# An antibody Fv against a LuxR-type helix-turn-helix domain

The target was a LuxR-type helix-turn-helix protein from Bacteroidota, possibly a single domain of a longer chain. The site comprised helical residues and adjoining loops, with a largely polar surface. The binder was an antibody Fv, with its heavy chain (HC) and light chain (LC) each numbered sequentially.

Target sequence: MNREKDVVPSIMGIDTQDIKMIELIAEGRTYSEISEELKVKPSKVETLRKLLISKTRTRNTASLVSFAYRYGLLKV

Starting Fv: VH: EVQLQESGPGLVQPSQSLSITCTVSGFSLTDSWIHWVRQSPGKGLEWLGVINTLSETNYNAAFISRLSISKDNSKSQVFFKMNSLQTNDTAIYFCVRLDFAEWALVYWGQGTLVTVSA VL: DVLMTQTPLSLPVSLGDQASISCRSSQTVQNRDGVSYLEWYLQKPGQSPKLLIYKASNRFSGVPDRFSGSGSGTDFTLKISRVEAADLGVYYCFQNFQDPSTFGGGTKLEIK

All structures and effects described here were computed, not measured by experiment. Each mutant was compared with the parent, meaning the best design up to that point.

## The hydrophobic contacts and their neighbors

For F to Q at HC position 100 together with V to L at LC position 35, the predicted change in binding was a large decrease. HC F100 had rested against target K39, while LC V35 only grazed target S32. The mutant could not be placed reliably on the target. Losing the ring may have mattered, but the mutations were not separated.

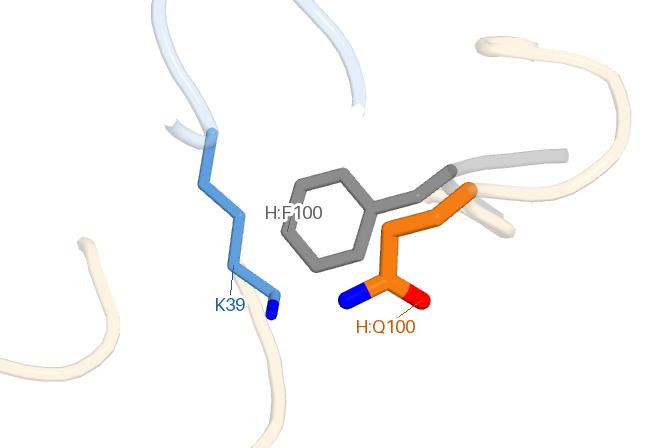
HC F to Q at position 100 beside target K39, overlaid on the parent's pose, with the old side chain gray, the new one orange and target residues blue. The close-ups each come from a single predicted structure, whose polar contacts are dashed; the text counts only contacts that most of the models share.

Y to G at LC position 37 with F to E at LC position 97 probably left the Fv binding much less tightly. LC Y37 had hydrogen-bonded to target S32 and lain against target P42. LC F97 had covered target P42 and S43, its backbone hydrogen-bonding to the latter. Proline stacks well against aromatic rings, and removing both plausibly explained why no dependable pose emerged.

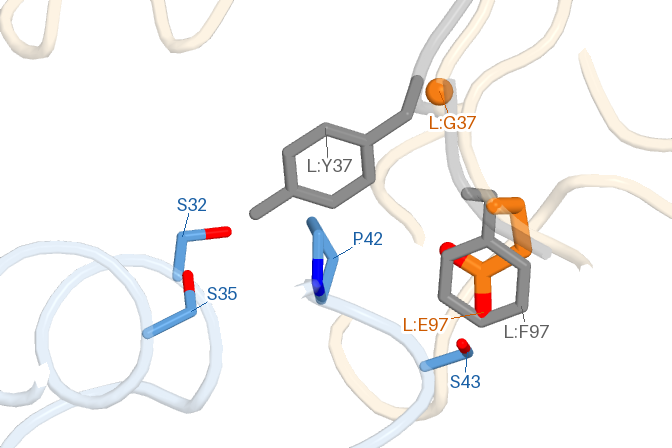
LC Y to G at position 37 and F to E at position 97, overlaid on the parent's pose, with target S32, S35, P42 and S43.

With L to V at LC position 38, the Fv was predicted to bind about as strongly as before. Neither side chain made a lasting target contact. HC W103 lost its contact with target K39, apparently at little cost, and the parent was retained.

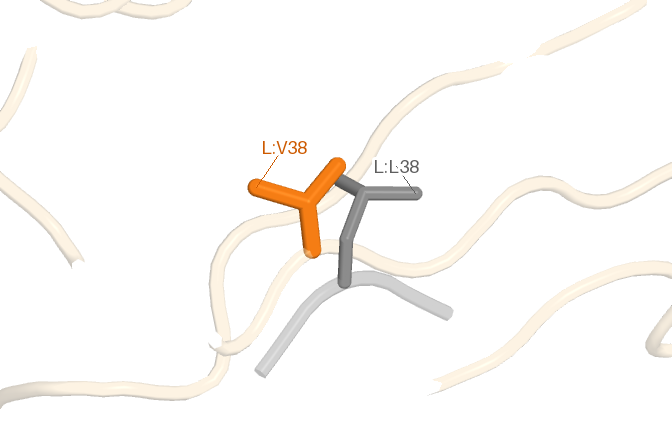
LC L to V at position 38, with no target residue close enough to draw.

## The loop around target K39 and K41

S to Q at LC position 101 greatly weakened predicted binding. The serine had hydrogen-bonded to target K41. Glutamine can do likewise, but its greater length may have crowded the lysine, and the mutant's placement was uncertain.

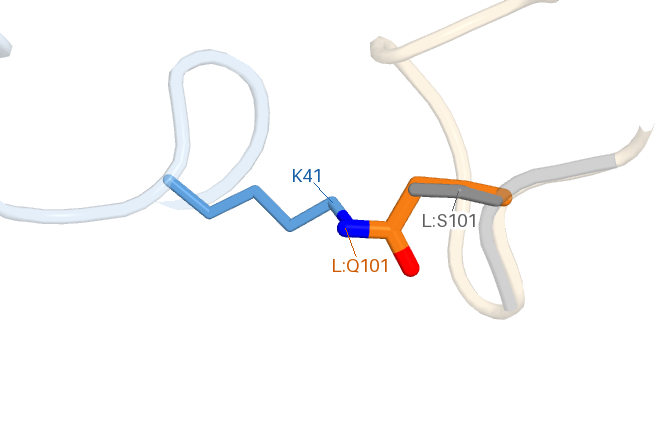
LC S to Q at position 101 near target K41, overlaid on the parent's pose.

The computed effect of D to K at LC position 99 was a large decrease in binding. The aspartate had lain against target K41 and formed a salt bridge with it. Reversing the charge presumably turned attraction into repulsion, and no reliable complex was obtained.

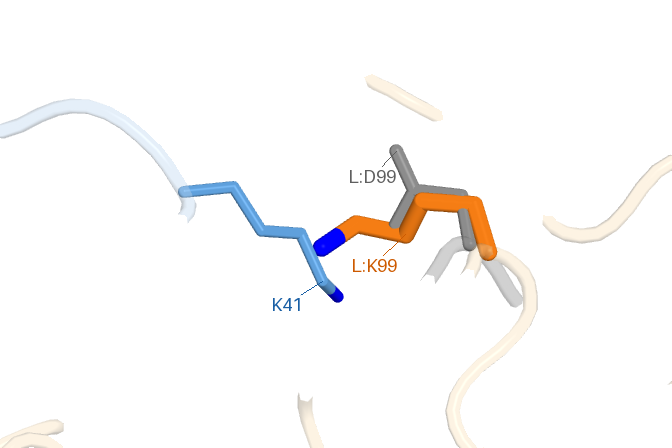
LC D to K at position 99 near target K41, overlaid on the parent's pose.

W to F at HC position 103 with F to Y at LC position 97 probably left binding far weaker. HC W103 had spanned target E36, K39, V40, K41 and P42, while LC F97 met target P42 and S43. Both replacements remained aromatic, yet the mutant had no well-defined pose. The loss could not be assigned to either mutation from this pair alone.

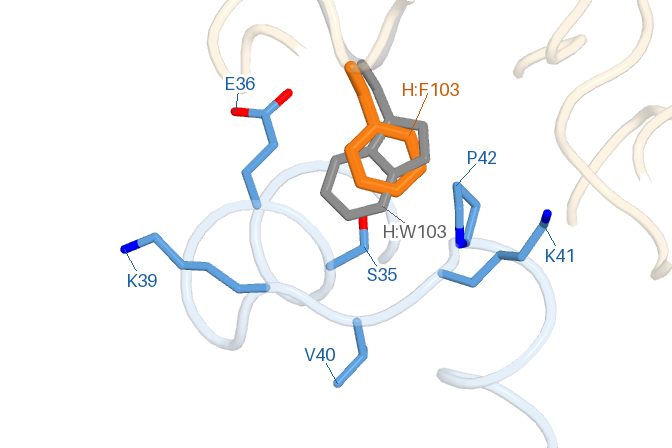
HC W to F at position 103, overlaid on the parent's pose, with target S35, E36, K39, V40, K41 and P42.

Given F to S at HC position 100, the Fv was expected to bind less strongly. The phenylalanine had offered a broad nonpolar face to target K39, whose side chain is hydrocarbon up to its charged tip. Serine probably could not replace that surface, and the pose became uncertain.

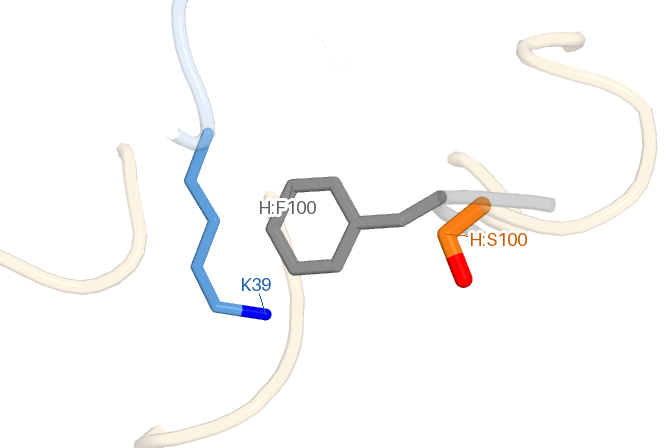
HC F to S at position 100, with target K39.

N to G at LC position 96 sharply weakened modelled binding. The asparagine had only brushed target K41 and P42, so direct contacts did not explain the loss of a reliable pose. Glycine may have loosened LC CDR3, the loop carrying LC F97 and D99.

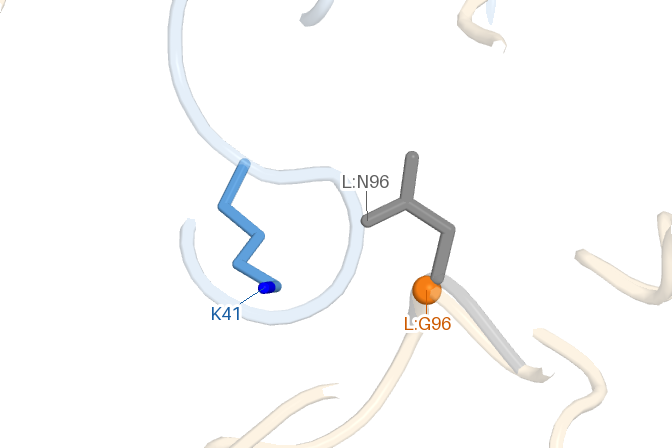
LC N to G at position 96 near target K41, overlaid on the parent's pose.

For F to N at HC position 100, the predicted change was a decrease in binding, again without a trustworthy pose. Like serine and glutamine, asparagine put a polar group where a ring had met target K39. Together, these mutants suggested that the position needed a large nonpolar surface.

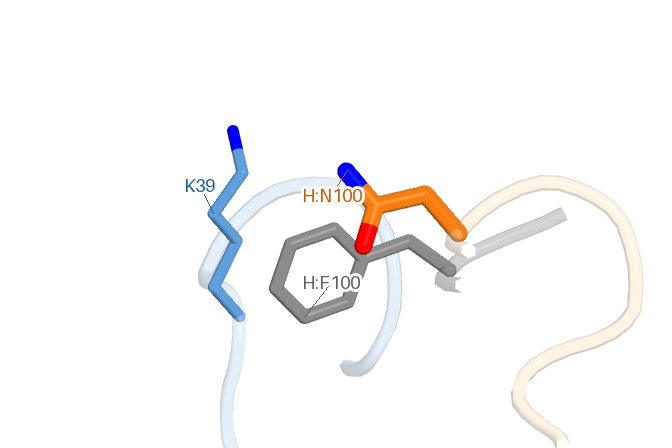
HC F to N at position 100 beside target K39, overlaid on the parent's pose.

Q to G at LC position 98 probably left the Fv binding much less tightly. The glutamine had made only glancing contact with target K41 and S43, too little to account for the mutant's uncertain placement. As at LC position 96, added loop flexibility was a possible cause. The starting design remained the parent.

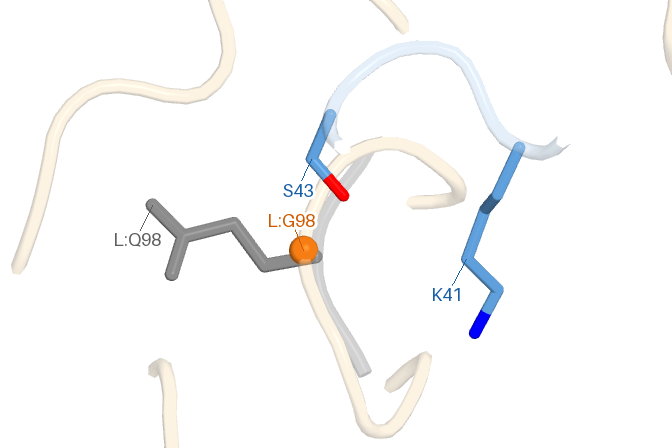
LC Q to G at position 98, with target K41 and S43.

## The rings around target P42

With A to L at HC position 101 and F to Y at LC position 97, the Fv was predicted to bind more strongly. The leucine, like the alanine, only skimmed target E36. The tyrosine still covered target P42 and S43 and kept a hydrogen bond from its backbone to the serine, although the bond between the two backbones disappeared. Elsewhere, HC W33 gained contact with target K41, and LC R32 stopped packing against target E46. These shifts did not reveal which mutation helped, and both were carried forward in the new parent.

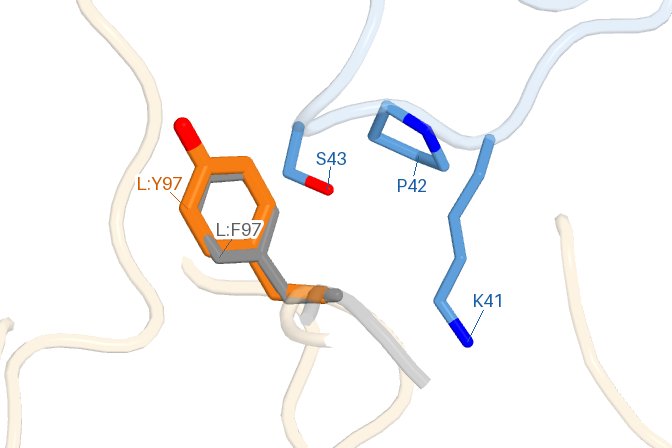
LC F to Y at position 97, with target K41, P42 and S43.

W to F at HC position 103, this time alone, greatly weakened predicted binding. In this parent, the tryptophan lay across target K39, V40, K41 and P42. The smaller ring probably could not cover that stretch, and no dependable pose was found. This mutation could therefore have sufficed to explain the earlier result when it was paired with the LC tyrosine.

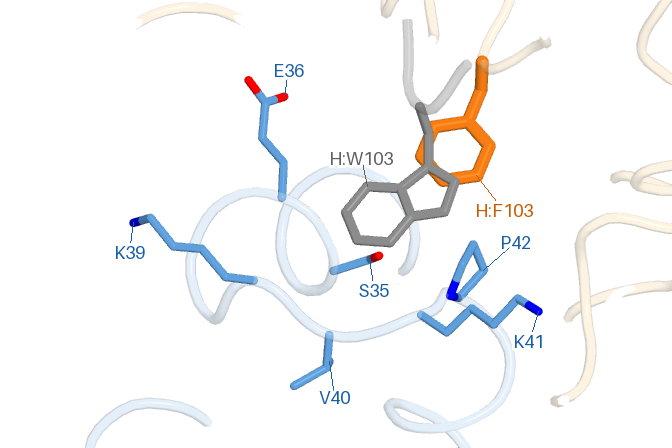
HC W to F at position 103, with target S35, E36, K39, V40, K41 and P42.

## The polar edges of the interface

The computed effect of R to P at LC position 32 was an increase in binding. The arginine had touched target Y31 and formed a salt bridge with target E46, but it also sat near the like charge of target R49. Proline packed against both target Y31 and E46. Relief of repulsion, perhaps with a stiffer loop, seemed to outweigh the lost salt bridge, and this mutant became the parent.

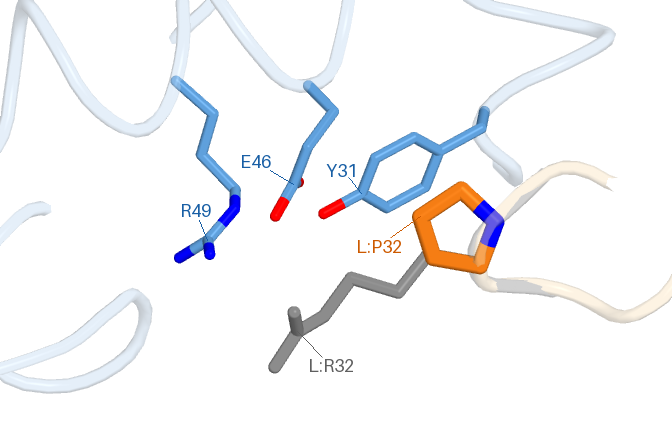
LC R to P at position 32, with target Y31, E46 and R49.

S to D at LC position 101 probably left the Fv binding more tightly. The hydrogen bond to target K41 became a salt bridge, alongside that from LC D99. HC W33 also gained a hydrogen bond to the backbone of target K39, and HC L101 settled against target E36. Unlike the glutamine tried earlier, aspartate was short and negative, which apparently suited the lysine. The mutation was carried forward.

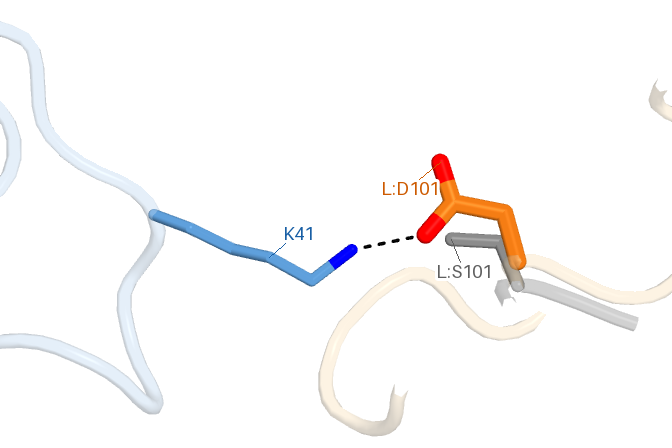
LC S to D at position 101, with target K41.

Given D to F at LC position 33, the Fv was expected to bind far less strongly. The aspartate had nestled against target Y31 and hydrogen-bonded to its backbone. Phenylalanine could not make that bond and may have been too bulky, and the mutant lacked a reliable pose.

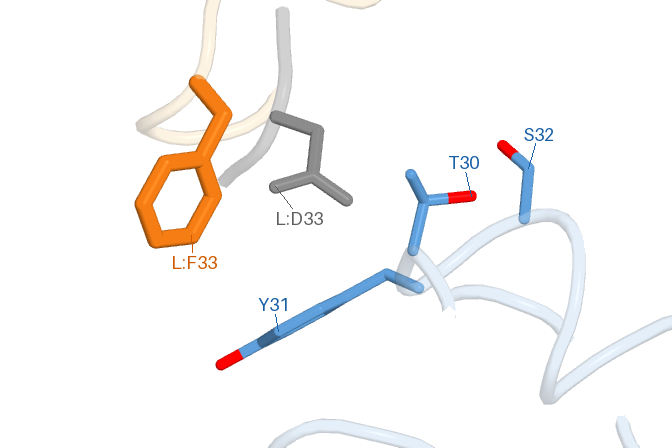
LC D to F at position 33, overlaid on the parent's pose, with target T30, Y31 and S32.

D to I at LC position 33 with K to T at LC position 55 greatly weakened modelled binding and left the pose uncertain. Isoleucine likewise had no side-chain group to bond with the backbone of target Y31. LC K55, originally salt-bridged to target E36, only grazed target S32 in this parent. The aspartate was thus the likelier loss, though the pair did not prove it.

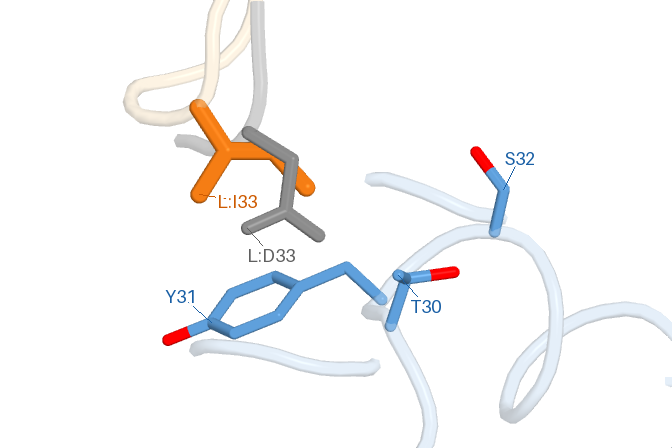
LC D to I at position 33, overlaid on the parent's pose, with target T30, Y31 and S32.

For D to V at HC position 99 with L to S at HC position 101, the predicted change in binding was negligible. Neither residue at HC position 99 consistently touched the target. The serine only brushed target E36, where leucine had packed, and HC W33 lost its hydrogen bond to target K39. These contacts appeared dispensable unless the valine compensated, and the parent was kept.

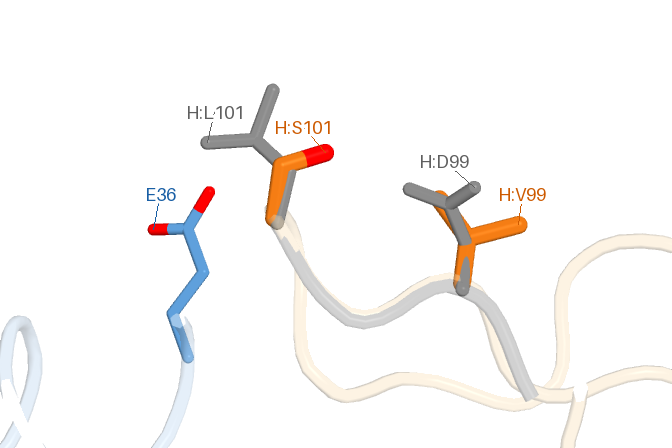
HC D to V at position 99 and L to S at position 101, with target E36.

## The interface as a whole

The best design carried A to L at HC position 101, with R to P at position 32, F to Y at position 97 and S to D at position 101 in the LC. It was predicted to bind far better than the starting Fv, although its modelled interface was only moderately certain.

Final Fv: VH: EVQLQESGPGLVQPSQSLSITCTVSGFSLTDSWIHWVRQSPGKGLEWLGVINTLSETNYNAAFISRLSISKDNSKSQVFFKMNSLQTNDTAIYFCVRLDFLEWALVYWGQGTLVTVSA VL: DVLMTQTPLSLPVSLGDQASISCRSSQTVQNPDGVSYLEWYLQKPGQSPKLLIYKASNRFSGVPDRFSGSGSGTDFTLKISRVEAADLGVYYCFQNYQDPDTFGGGTKLEIK

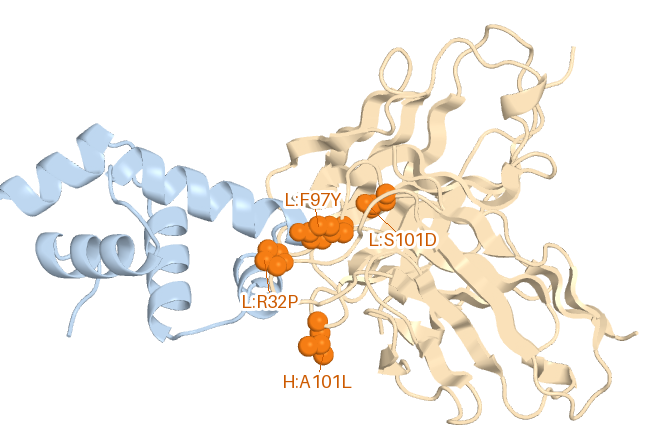
The final complex, with the target pale blue, the binder pale orange and side chains differing from the start as orange spheres.

The predictions favored aromatic cover over target K39 through P42, with tryptophan at HC 103 and phenylalanine at HC 100. The untested HC W33 also lay against this stretch, and tyrosines at LC 37 and 97 met target P42. They favored short acidic side chains at LC 99 and 101 for target K41, aspartate at LC 33 for the backbone of target Y31, and proline over arginine at LC 32 near target R49.

They disfavored a smaller ring at HC 103, polar replacements at HC 100, lysine at LC 99, glutamine at LC 101, nonpolar residues at LC 33, and glycine at LC 96 or 98, even though those last positions hardly touched the target.